Interviewer: The target is an SMI1 / KNR4 family protein from unclassified Neisseria.

Target sequence: MSSYKFISTLQKLVDNNPYVIGYSIHELKKIESLYNINIQGQFREFMLLAGRCSGGVVGDDPIILYRPAWDVRTQILFQIKLLDFLLNARAYKYVGKSAKTFCFSWENESRYYYLITEHNDNLVYCYDENEESVECTCLTLFEYLDHMYEEESKKEHVICRGELLEIFV

Starting nanobody: EVQLVESGGGLVQAGGSLRLSCVASGITLDDYSMAWYRQPPGNERDWVATIPEGETYYADSVKGRFTVSRDNAKNTLYLQMNSLEPEDTATYYCWDVEYKIWGQGTLVTVSS

Designer: All the structures and outcomes here are model predictions, not experimental results.

Interviewer: With each chain numbered sequentially, what's the effect of the binder mutation T50G on binding?

Designer: Negative, and the predicted loss is large. T50, in CDR2, hydrogen-bonds to Q11 on a target helix. Glycine has no side chain to offer that bond, and it makes the backbone more flexible. Either could explain why the variant has no reliable pose.

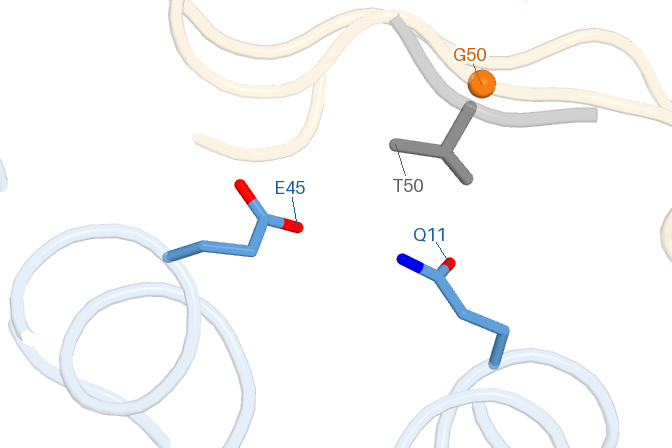
T50G laid onto the earlier pose near target Q11 and E45, with the old side chain gray, the new residue orange and target residues blue. Only one of the repeated predictions is pictured each time, with dashes for its possible hydrogen bonds; the text follows the consensus of the predictions, so the two can differ.

Interviewer: What's the verdict on Y57F?

Designer: Unfavourable, with much weaker predicted binding. This CDR2 tyrosine rests against target Y4 and I7 and hydrogen-bonds to target Q11 and E45. Phenylalanine keeps the ring but drops the hydroxyl, and no convincing complex forms, which suggests that the polar tip matters.

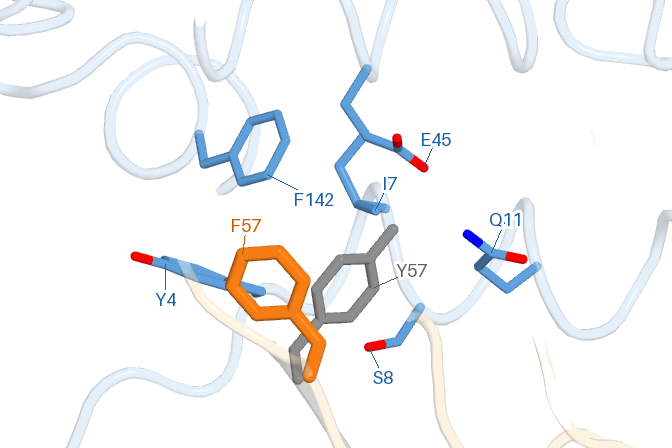
Y57F overlaid on the earlier pose, among target Y4, I7, Q11 and E45.

Interviewer: How does S33N look for binding?

Designer: Poor; modelled binding deteriorates sharply. S33, in CDR1, hydrogen-bonds to target E45. Asparagine can donate such a bond too, yet the binder's placement becomes uncertain. Its longer, flat amide may simply be the wrong shape for this spot.

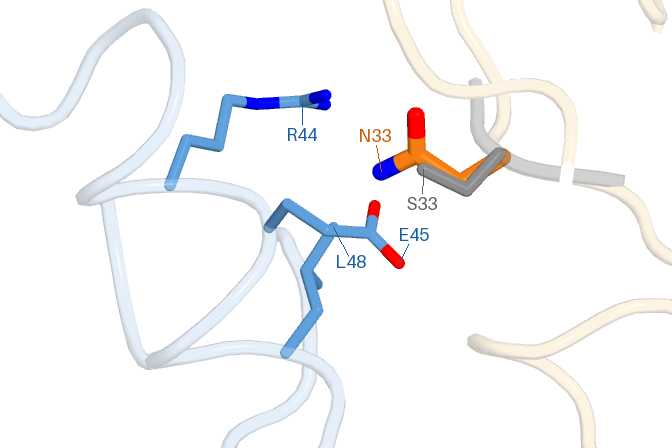
S33N on the earlier pose, beside target R44, E45 and L48.

Interviewer: Is binding preserved in the W95D variant?

Designer: No, it's predicted to be greatly reduced. W95, in CDR3, lies against target V14. Aspartate replaces a broad ring with a small charged group, probably a poor partner for that nonpolar side chain, and no dependable pose emerges.

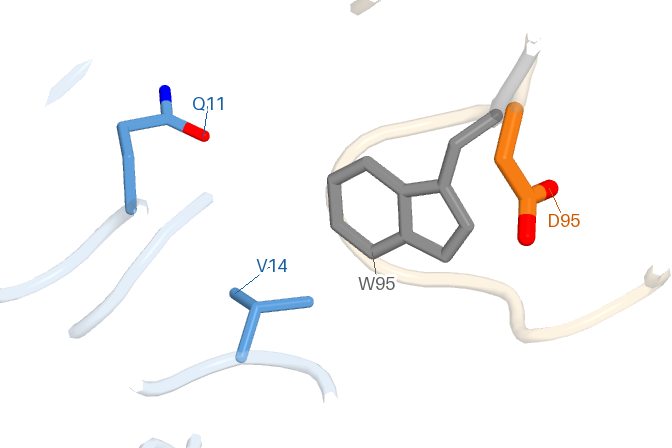
W95D superimposed on the earlier pose, with target Q11 and V14.

Interviewer: What's the effect of S33I?

Designer: Positive: predicted binding improves. The hydrogen bond from position 33 to target E45 gives way to packing against the same residue. Elsewhere, binder Y57 gains packing with target E45, binder W95 reaches target L49, and binder E98 forms a salt bridge with target R44, while binder V97 loses touch with target L48. Glutamate has a nonpolar stem beneath its charge, and isoleucine plausibly fits against it. The S33I variant becomes the reference.

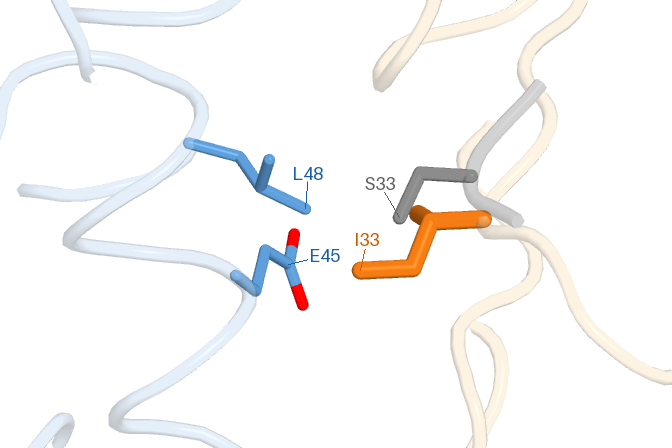
S33I beside target E45 and L48.

Interviewer: What's the verdict on E98Y?

Designer: Unfavourable, with far weaker computed binding. In the reference, E98 of CDR3 touches target I25 and L48 while pairing with the positive charge of target R44. Tyrosine removes the negative charge and adds bulk. The complex is no longer well defined, and either change could be responsible.

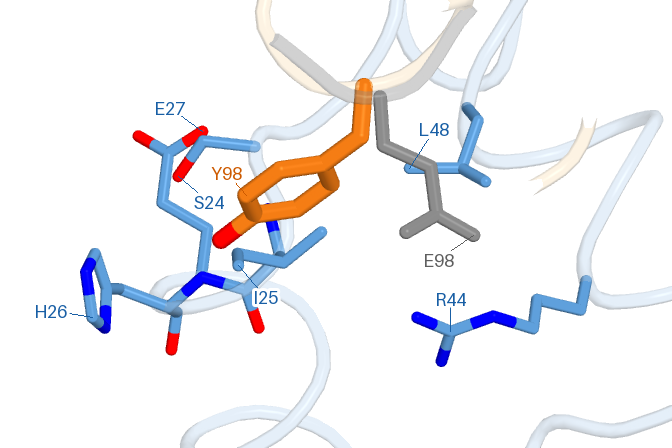
E98Y laid onto the earlier pose, near target S24, I25, R44 and L48.

Interviewer: How does E98V look?

Designer: Poor; predicted binding falls steeply. Valine might seem suited to the nonpolar target residues I25 and L48, but it is short and cannot pair with target R44, and the binder finds no clear placement. Added bulk therefore seems unlikely to be the whole problem at this position.

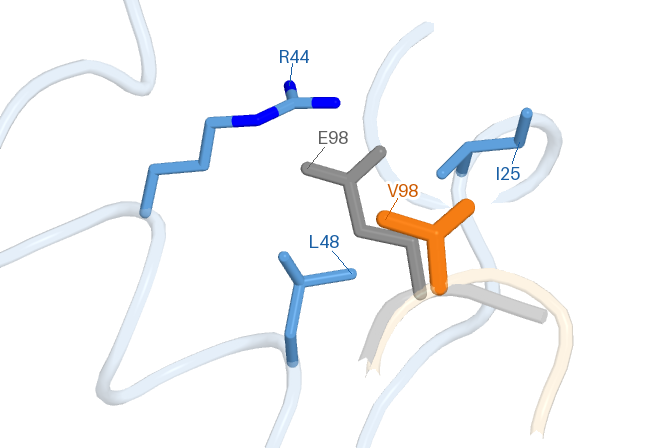
E98V on the earlier pose, with target I25, R44 and L48.

Interviewer: Is binding preserved with P52I?

Designer: No, it's expected to drop a long way. P52, in CDR2, only grazes target E45, so its contacts hardly explain why the variant lacks a trustworthy pose. Proline restricts the backbone, and it may help hold the loop in shape.

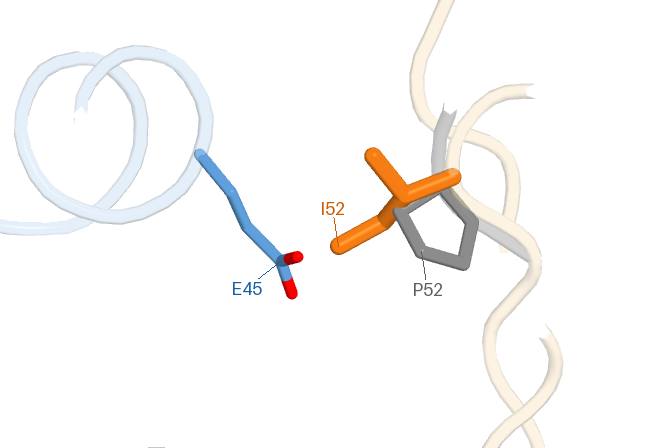
P52I overlaid on the earlier pose, next to target E45.

Interviewer: What does Y99F do to binding?

Designer: Weakens it, by a large predicted margin. This CDR3 ring sits against target I25 with or without its hydroxyl. The losses appear elsewhere: binder Y57 gives up its hydrogen bond to target Q11 and its packing with target E45. The effect may be indirect, since the local contact doesn't account for it.

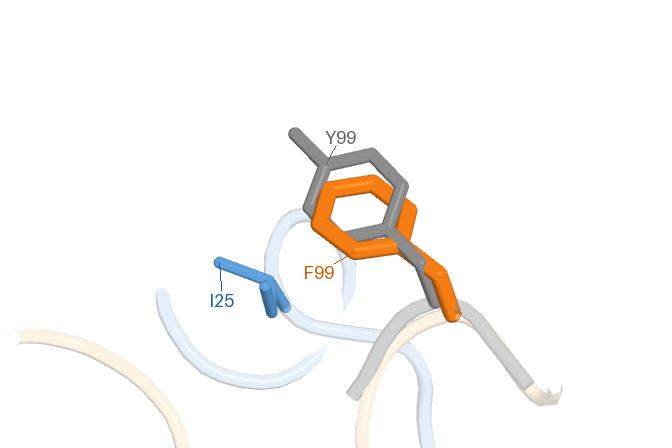
Y99F beside target I25.

Interviewer: What's the verdict on Y57F now that the binder carries S33I?

Designer: Unfavourable again, with much weaker modelled binding. Here Y57 leans on target Y4, I7 and E45 and hydrogen-bonds to target Q11 and E45. Without the hydroxyl, the pose is once more uncertain, so the packing from binder I33 apparently cannot compensate.

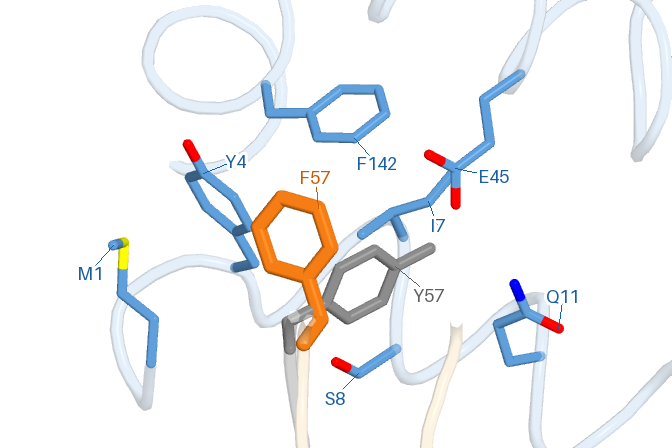
Y57F laid onto the S33I design's pose, among target Y4, I7, Q11 and E45.

Interviewer: How does Y57V look for binding?

Designer: Poor; computed binding deteriorates badly. Valine lacks both the hydroxyl that bonds to target Q11 and E45 and the ring that spans target Y4 and I7. No credible complex results, suggesting that nonpolar character alone is not enough here.

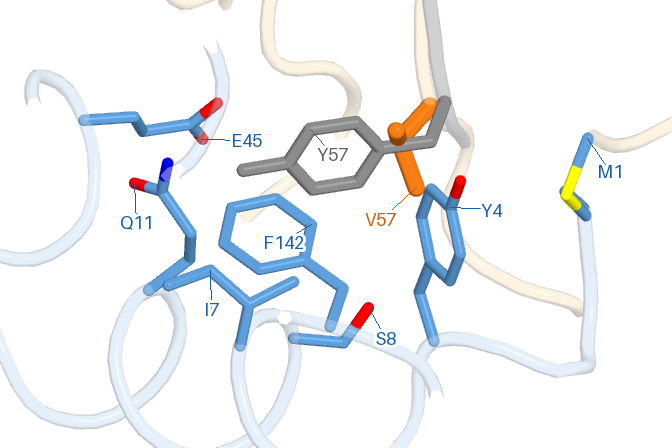
Y57V on the earlier pose, near target Y4, I7, Q11 and E45.

Interviewer: Is binding preserved in the I33L variant?

Designer: No, it's greatly reduced in the prediction. Binder I33 nestles against target E45, whereas leucine leaves the binder without a reliable placement. The two have the same atoms, but isoleucine branches next to the backbone and leucine one carbon further out. Asparagine also branches further out and also fares badly, so I infer that shape matters at position 33.

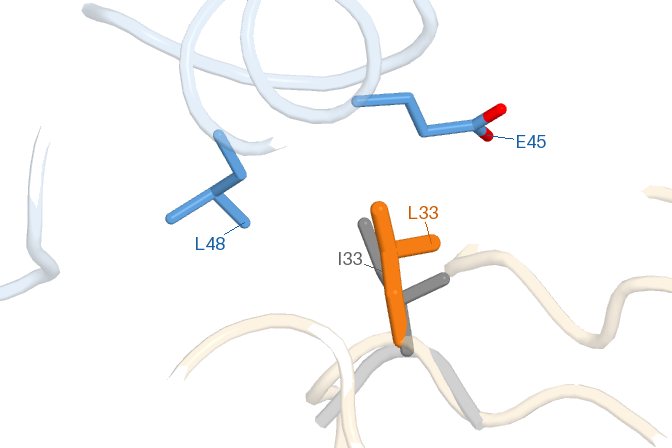
I33L with target E45 and L48.

Interviewer: What's the effect of E98F?

Designer: Negative, with a large predicted loss. Phenylalanine could in principle cover target I25 and L48, as the glutamate does, but it cannot make the salt bridge to target R44, and the pose is unresolved. Tyrosine, valine and phenylalanine all remove the carboxylate, which points to that group as the useful feature.

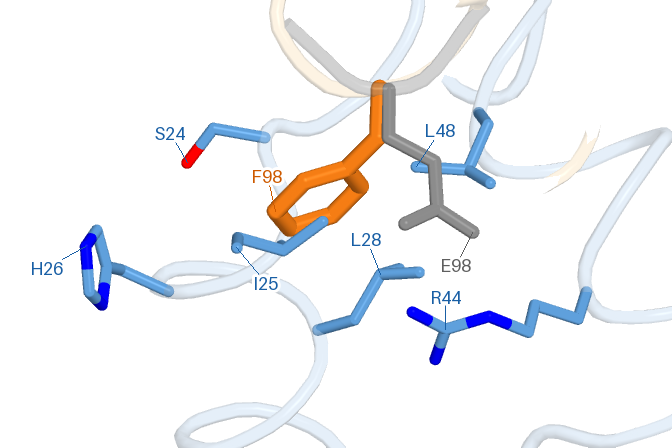
E98F superimposed on the earlier pose, near target S24, I25, R44 and L48.

Interviewer: What's the verdict on V97N?

Designer: Favourable: predicted binding improves greatly. V97, in CDR3, touches target L49, while asparagine instead hydrogen-bonds to the backbone of target L48. The pose also shifts. In CDR1, the backbone of D31 now hydrogen-bonds to target R44, Y32 meets target I25, and I33 reaches target L48.

In exchange, binder W95 leaves target L49, and binder Y57 loses its bond to target Q11 and its packing with target E45. Those Y57 contacts also vanish with Y99F, so their loss alone need not be harmful. The new bond and the closer CDR1 engagement probably outweigh it. The reference is now S33I/V97N.

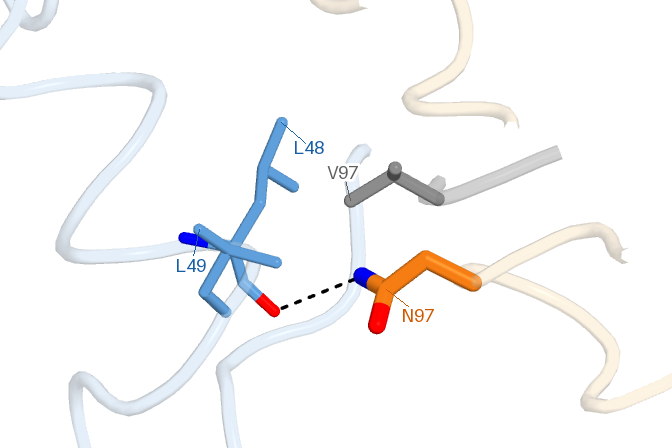
V97N beside target L48 and L49.

Interviewer: How does N97S look?

Designer: Poor; modelled binding drops far below the reference. Serine is polar too, but shorter, and may not reach the backbone of target L48 as asparagine does. It also offers less packing surface than the original valine. The variant has no well-defined pose.

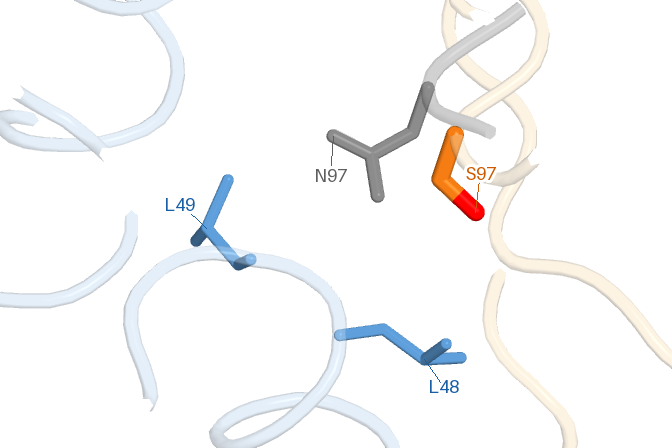
N97S laid onto the earlier pose, with target L48 and L49.

Interviewer: Is binding preserved with Y57I?

Designer: No, it's predicted to be much weaker. In the shifted pose, Y57 contacts target Y4, I7 and F142 and still hydrogen-bonds to target E45. Isoleucine supplies neither ring nor hydroxyl, and the placement becomes doubtful. Together with phenylalanine and valine, it suggests that this site needs the whole tyrosine.

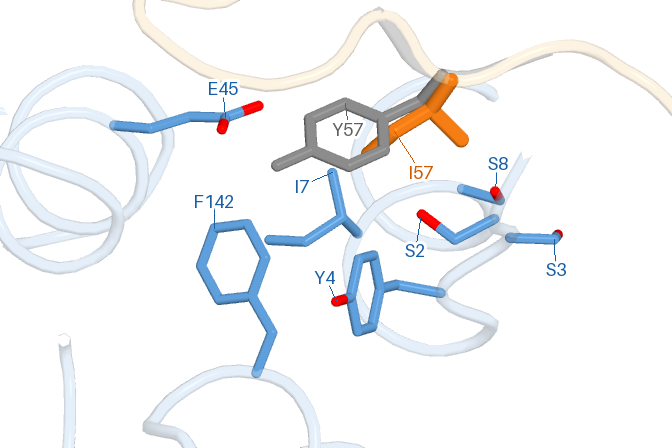
Y57I overlaid on the earlier pose, among target Y4, I7, E45 and F142.

Interviewer: What's the effect of Y58W?

Designer: Positive: computed binding improves. Both residues at this CDR2 position lie against target M1, and the neighbouring binder Y57 regains its packing with target E45. The larger ring may cover the methionine better or subtly reseat the loop. Y58W is carried into the reference.

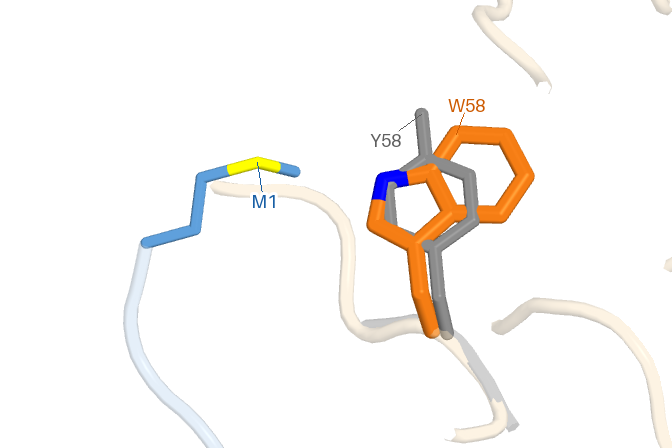
Y58W next to target M1.

Interviewer: Which design comes out best overall?

Designer: S33I/V97N/Y58W, which is predicted to bind far better than the starting nanobody and has a confidently modelled interface.

Its sequence: EVQLVESGGGLVQAGGSLRLSCVASGITLDDYIMAWYRQPPGNERDWVATIPEGETYWADSVKGRFTVSRDNAKNTLYLQMNSLEPEDTATYYCWDNEYKIWGQGTLVTVSS

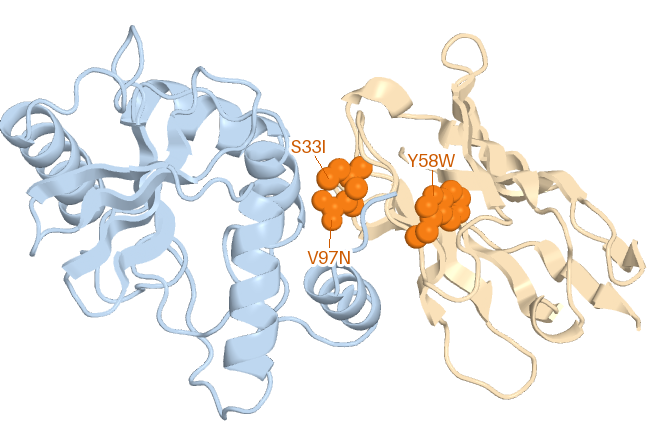
The whole final complex, with the target pale blue, the binder pale orange and the side chains that differ from the start as orange spheres.

Interviewer: What does this target want from a binder?

Designer: The predictions favour closely fitted side chains around the target's helical residues R44, E45, L48 and L49. On the binder, that means isoleucine at 33 to pack there, asparagine at 97 to bond to the target backbone, and tyrosine at 57 to bond to target E45 while covering target Y4, I7 and F142.

They also favour threonine at 50 for its bond to target Q11, tryptophan at 95 against target V14, and tryptophan at 58 against target M1. Glutamate is preferred at 98, although in the final pose it contacts target S24 and I25, bonding to the latter's backbone, rather than pairing with target R44. The binder's framework adds Y37 and W47 around target Q11, and R45 and W102 at target D15, but no variant tests these.

The predictions argue against removing the hydroxyl from binder Y57 or Y99, swapping its E98 for an aromatic or nonpolar residue, shortening its T50 or N97, or putting aspartate at 95 or isoleucine at 52. Even a swap as mild as isoleucine to leucine at 33 is expected to cost much of the binding.